The target is precorrin methylase from Paracoccus, possibly a single domain of it.

Target sequence: MRVAGIGFRHAATLTSLYDALVRAGQCDAIATSHLKANARIIQDLAQQLGLPLLGVDVRDITTPTRSPHVLRLYHTGSVSEAAALAALAPGGRIVVGRMTSSDHMATAAIAQGDLL

Starting minibinder sequence: MTKDERAEELLRRYDEILADPAASPDISPEASREIGEIFDFLEEAGVDPKYLEEFKRKLADYLP

Co-folded model of the target and the binder:
């Protein structure tokens, strides 16, 4: 099971999210922070791809990427990597590290494991 | 200037940083440093905690 974790800025568009996701690759589900899971653009992405959308708690998750402001805000190094891992049962691992859309508005990462 | 008045000014300055897409912390070391300085000030004793909470909400919307 491959979960794509998605992070995005307020000004991101659906194109931003799709660009980041295509750079990250194939997935069976998408996940994002529960703080942003109600945004129209992430719901539209999930609907257009025909994939489940999971809102998850990204706090306090160790990630390969260590962005300083994300660490200070959530105690995790990457929203996209943390969201991907948080959607999986213990033992999930990052298989595609954080990819960034060309407009820098969105990120995606892929984790592999079993769904919670 | 009181600490609260300074906090309000810093939140306005943060909004100006966000208006420029090229000022992303992933692209601009200057924007990243400035965000850190805002955090440092808002975490000081004597600053109303509401300003730090507001800044965290704004930053959550901003970071990808």

All structures and outcomes here are computed, so every statement about binding is a prediction and not a measurement.

Design 1 mutates the binder from S to L at position 32 and P to V at position 64. S32, in helix 2, hydrogen-bonds to the target's H69, while P64, the last residue, rests against the target's F8, R9, A106 and T107. How does the pair fare?

Result: Predicted affinity falls sharply, and the binder cannot be placed reliably. Leucine lacks serine's hydroxyl, which may matter beside H69, but either mutation could be responsible.

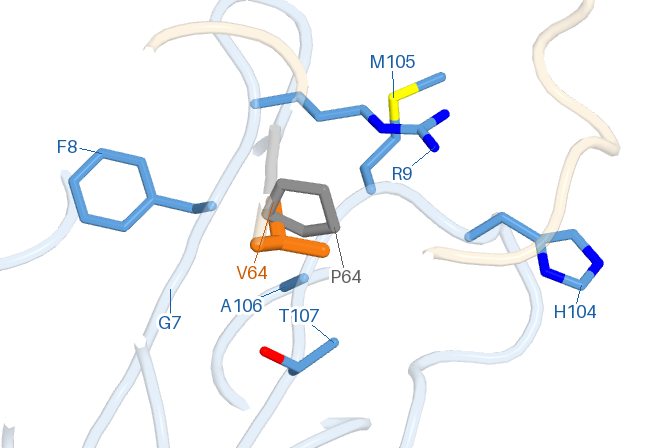
P to V at position 64 near target F8, R9 and T107, with the old side chain gray, the new one orange and target residues blue. Each close-up shows one of several predicted models, with close polar atoms joined by dashes; some don't hold up in repeat predictions, and the text doesn't count them.

Design 2 changes E to Q at position 43 and P to V at position 64. E43, in helix 2, forms a salt bridge with the target's R72, and P64 lies against the target's F8, R9, A106 and T107. What happens to computed binding?

Result: It goes down, and the binding mode is uncertain. Glutamine has no charge to pair with arginine, a plausible cost, though both designs so far also share V64.

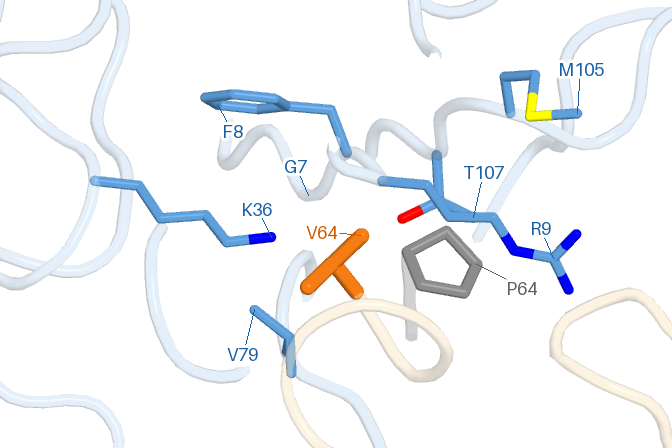
P to V at position 64, with target F8, R9, M105 and T107.

Design 3 changes P to L at position 21 and I to L at position 35. The loop residue P21 grazes the target's R9 and M105, and I35 in helix 2 leans on the target's H69. What do the leucines do?

Result: They are predicted to be strongly deleterious, with no trustworthy pose. Removing proline may loosen the loop, or leucine's different branching may fit H69 poorly.

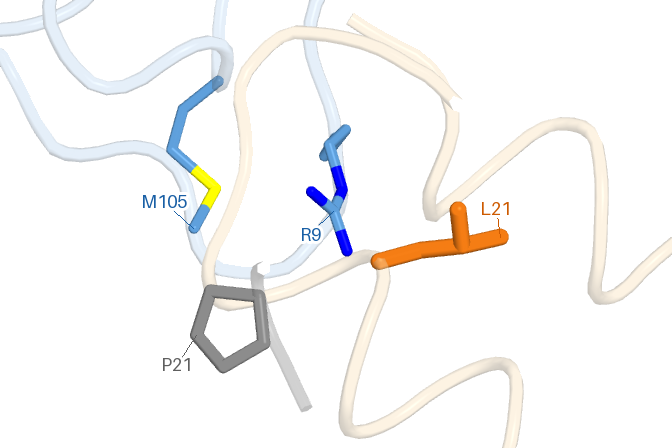
P to L at position 21 beside target R9 and M105, with the variant overlaid on the earlier pose.

Design 4 changes F to S at position 39 and P to I at position 64. F39, in helix 2, lies against the target's R72, and P64 meets the target's F8, R9, A106 and T107. How does it rank?

Result: It ranks worse, and its placement is unresolved. An aromatic ring offers arginine a broad surface that serine cannot, which may account for the drop.

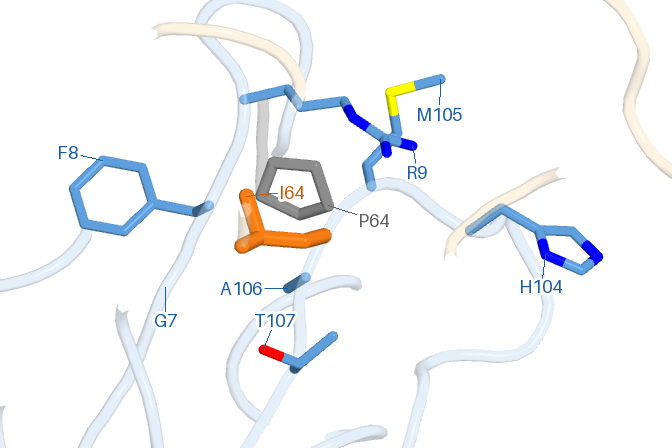
P to I at position 64, with target G7, F8, R9 and T107.

Design 5 changes S to D at position 32 and A to D at position 60. S32 hydrogen-bonds to the target's H69, and the backbone of A60, in helix 3, bonds to the target's K36. What follows from adding these charges?

Result: Computed binding drops steeply, and no dependable complex emerges. Aspartate is costly to bury and less favorable than alanine within a helix, so either site may suffer.

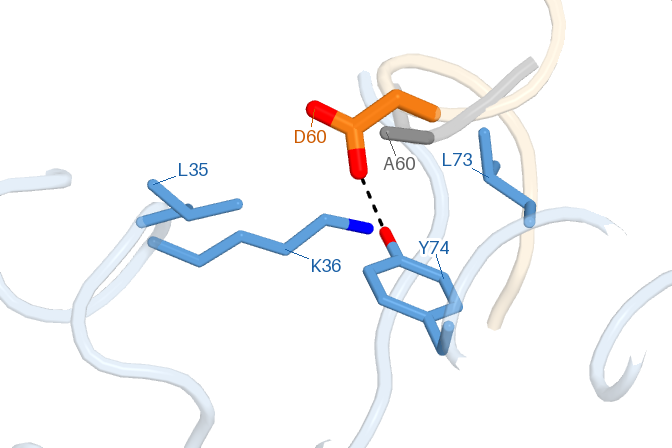
A to D at position 60, near target L35, K36, L73 and Y74.

Design 6 changes I to M at position 35 and L to Y at position 63. I35 contacts the target's H69. L63, in the binder's tail, sits against the target's H69 and V70, and its backbone bonds to the target's K36. Which way does predicted affinity move?

Result: It falls, and the pose is in doubt. Tyrosine may crowd this spot, or flexible methionine may support H69 less well than isoleucine.

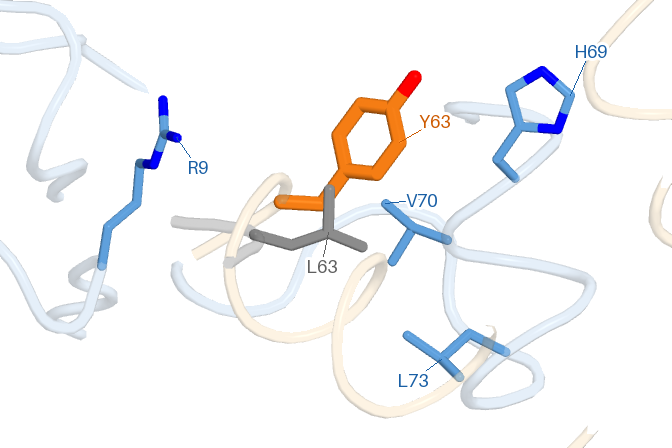
L to Y at position 63, with target R9, H69, V70 and L73.

Design 7 changes S to T at position 24 and L to V at position 63. The loop residue S24 brushes the target's R9, while L63 engages the target's K36, H69 and V70. What is the effect?

Result: The pair is predicted to be beneficial, and this becomes the best design so far. T24 still only brushes R9, and V63 lightly touches the target's F8, R9, K36 and V70. The binder's D26 gains a salt bridge with target R98, and its D61 settles against target H10. Meanwhile binder I27 leaves target H104, and S32 loses its backbone bond to H69. A smaller residue at 63 may let the binder reseat, but neither mutation is tested alone.

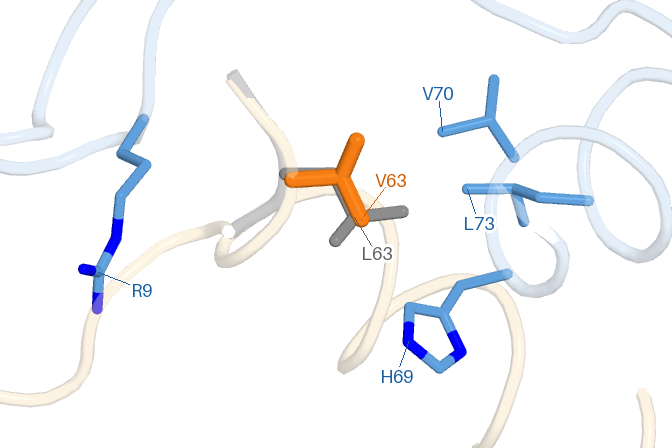
L to V at position 63, with target R9, H69, V70 and L73.

Design 8, built on design 7, changes A to K at position 22 and D to Q at position 61. The loop residue A22 has no lasting target contact. D61, in helix 3, rests on the target's H10, and their backbones share a hydrogen bond. How does it compare?

Result: It ranks far worse, with no reliable placement. Glutamine is longer and uncharged, and may suit the area around H10 less well, though K22 could also contribute.

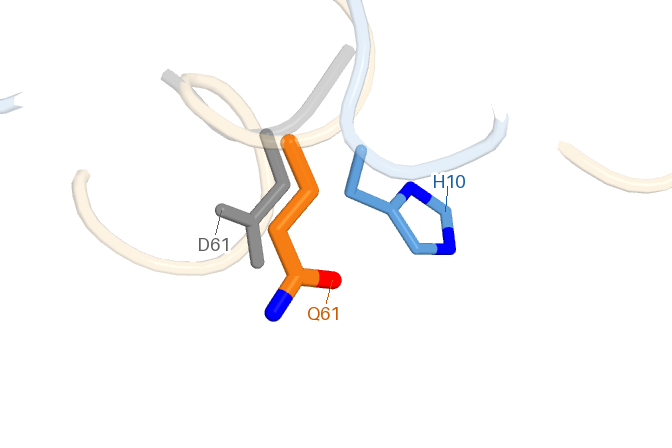
D to Q at position 61, beside target H10.

Design 9 changes L to A at position 18, in helix 1, and S to D at position 28, in a loop. Neither original residue keeps a contact with the target. What does computed binding do?

Result: It stays about level, and design 7 is retained. Both new residues also remain clear of the target, which probably explains the neutral outcome. Binder I27 returns to target H104 without evident benefit.

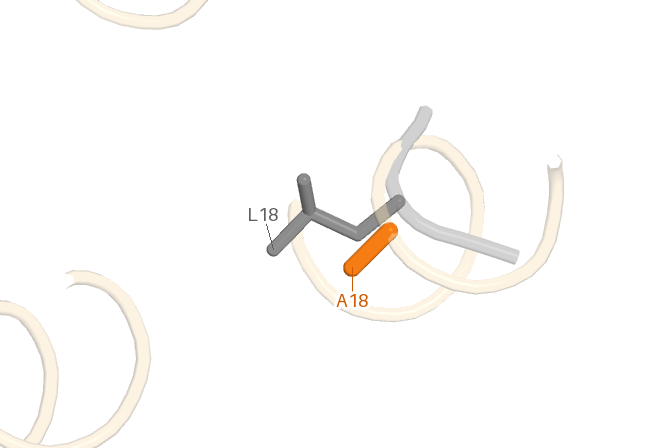
L to A at position 18, with no target residue near enough to draw.

Design 10 changes S to N at position 32 and D to W at position 40. S32 now only skims the target's P68 and H69, while D40, in helix 2, forms a salt bridge with the target's R72. How does this combination fare?

Result: Predicted affinity falls a long way, and the pose is undetermined. Tryptophan removes a charged partner for R72 and adds bulk. Position 32 may also need to stay small, since each larger replacement has accompanied a steep drop.

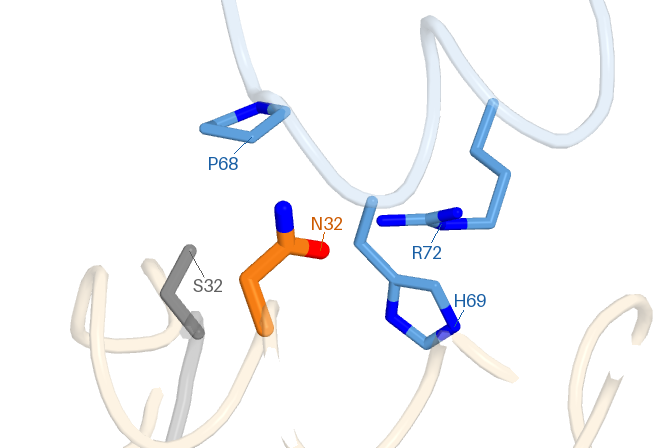
S to N at position 32, with target P68, H69 and R72.

Design 11 changes D to Q at position 61 and Y to L at position 62. D61 contacts the target's H10. Y62 lies against the target's R9 and bonds to it through the backbone. What happens when these neighbors change together?

Result: The mutations are predicted to be strongly deleterious, and the complex is uncertain. Q61 recurs in a poor design, strengthening the suspicion against it, while leucine gives up the aromatic face beside R9.

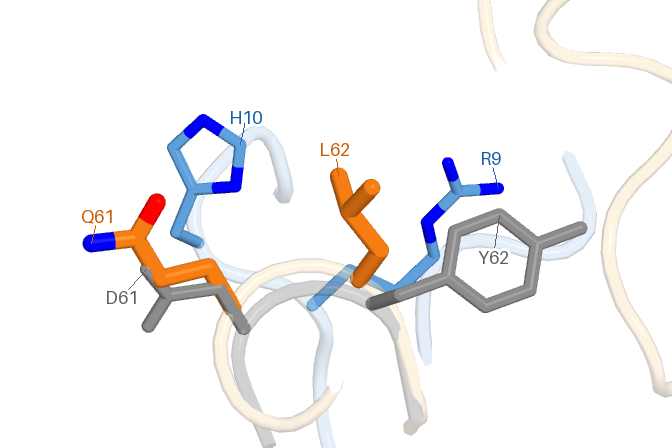
D to Q at position 61 and Y to L at position 62, with target R9 and H10.

Design 12 changes F to S at position 39 and Y to W at position 62. The original aromatics each lie against a target arginine, F39 on R72 and Y62 on R9. Where does it rank?

Result: It ranks far below the best design so far, without a credible pose. Serine again removes the ring beside R72, and tryptophan may fit less neatly than tyrosine near R9.

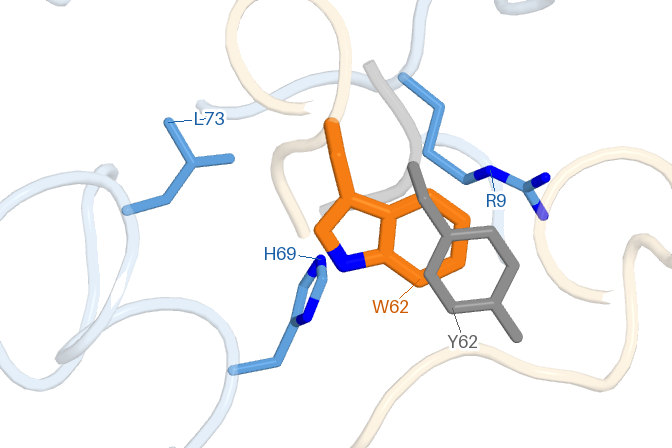
Y to W at position 62, with target R9, H69 and L73.

Design 13 changes F to W at position 39 and P to I at position 64. F39 contacts the target's R72, and P64 starts out against the target's F8, R9, A106 and T107. What is the prediction?

Result: Computed binding goes up, making this the best design so far. W39 covers the target's L73 as well as R72. I64 extends the old contacts to target G7 and M105, and its backbone hydrogen-bonds to T107. Binder P25 meets target R98, D61 meets R9, and S32 regains its backbone bond to H69, although the backbone bonds from A60 to K36 and from D61 to H10 disappear.

Broader packing at both sites probably helps. Since I64 also appears in design 4, that loss now points more toward S39.

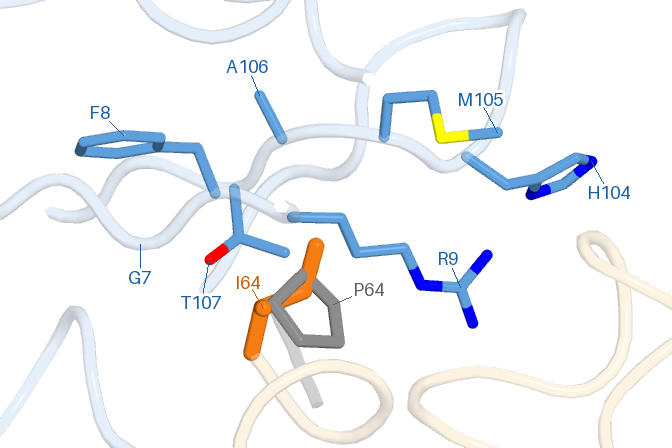
P to I at position 64, with target G7, F8, R9, M105, A106 and T107.

Design 14, built on design 13, changes Y to L at position 14 and A to K at position 22. Y14, in helix 1, makes no persistent target contact, and A22 now just reaches the target's H104. How does predicted affinity respond?

Result: It rises, and this becomes the best design so far. K22 lies against H104, perhaps helped by its long aliphatic stem. L14 stays off the target, so any contribution from it is probably indirect. K22's presence here suggests that Q61 is the larger problem in design 8.

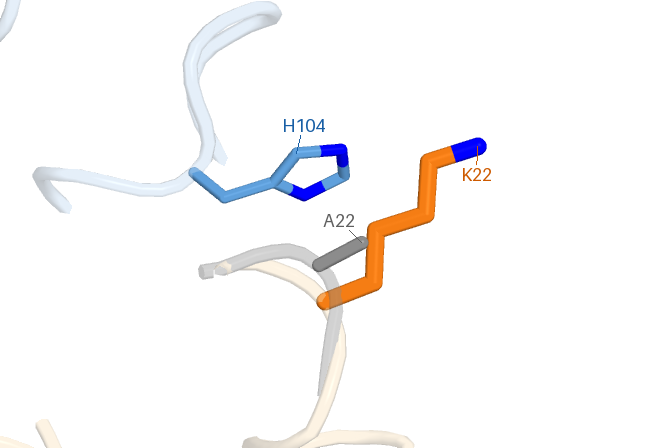
A to K at position 22, beside target H104.

Design 15 changes T to S at position 24 and I to F at position 35. In design 14, T24 hydrogen-bonds to the target's R9, and I35 rests on the target's H69. What results?

Result: Computed binding goes down sharply. F35 still meets H69, but S24 loses hold of the target. The surrounding binder loop rearranges, with P21 losing its backbone bond to R9, K22 leaving H104 and P25 leaving R98. New contacts from binder D26, I27 and D61 to target R9, H104 and K36, respectively, do not compensate. Threonine's methyl group may steady the loop, or the bulkier F35 may displace the binder.

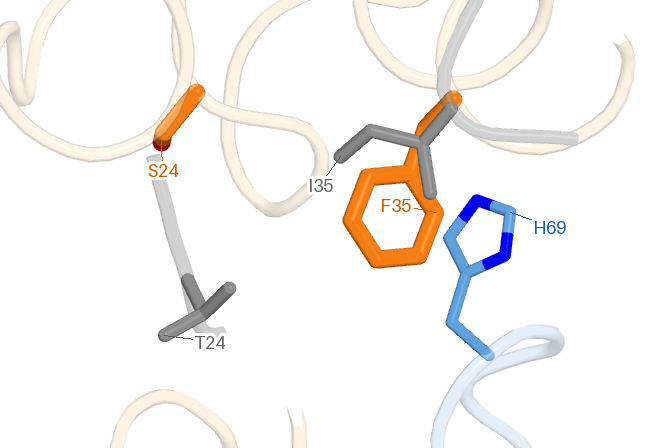
T to S at position 24 and I to F at position 35, with target H69 and the old binder overlaid on the new pose.

Design 16 changes D to S at position 40 and Y to W at position 62. D40 pairs with the target's R72, and Y62 contacts the target's R9 through packing and a backbone bond. How does it compare with design 14?

Result: It ranks far worse. W62 preserves both interactions with R9, but S40 hardly reaches R72. Binder T24 also loses its bond to R9, and binder L59 leaves target L73. The missing salt bridge is a likely cause, although W62 may disturb its neighbors.

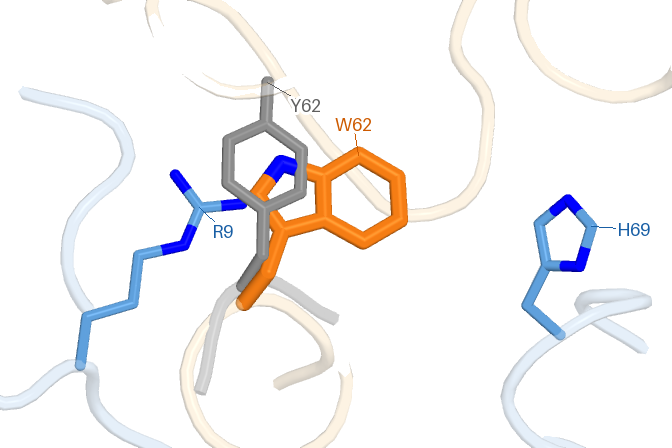
Y to W at position 62, with target R9 and H69.

Design 14 is the best overall. It carries L14, K22, T24, W39, V63 and I64, ranks far better than the start, and has a confidently predicted interface.

Final sequence: MTKDERAEELLRRLDEILADPKATPDISPEASREIGEIWDFLEEAGVDPKYLEEFKRKLADYVI

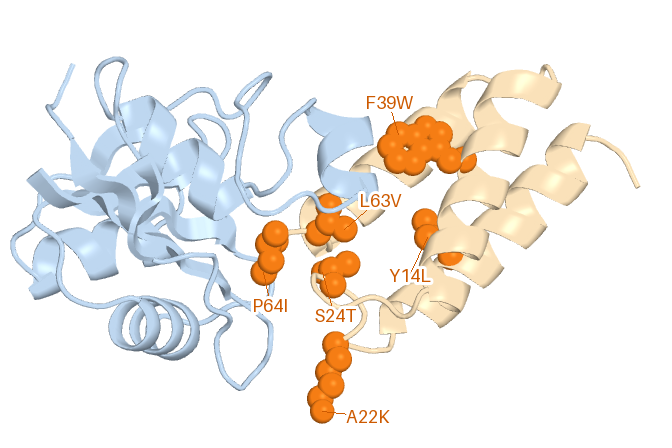
The final complex, with the target pale blue, the binder pale orange and side chains that differ from the start as orange spheres.

Along the target helix bearing H69, R72 and L73, the predictions favor a large aromatic at binder position 39 and acids at 40 and 43 to pair with R72. They also favor keeping the small, polar S32 and the branched I35 against H69, with binder K56 and L59 covering L73.

At the binder's tail, they favor D61 beside target H10, Y62 against R9, a compact valine at 63 beside V70, and isoleucine at 64 against the strands bearing F8 and T107. In the binder's loop, the preferred arrangement has P21 and T24 bonding to R9, K22 on H104 and P25 on R98.

The predictions argue against removing the acids at 40, 43 or 61, shrinking 39, enlarging 32 or 63, and replacing I35 or Y62. Because every design changes a pair of residues, each preference for a single position remains an inference.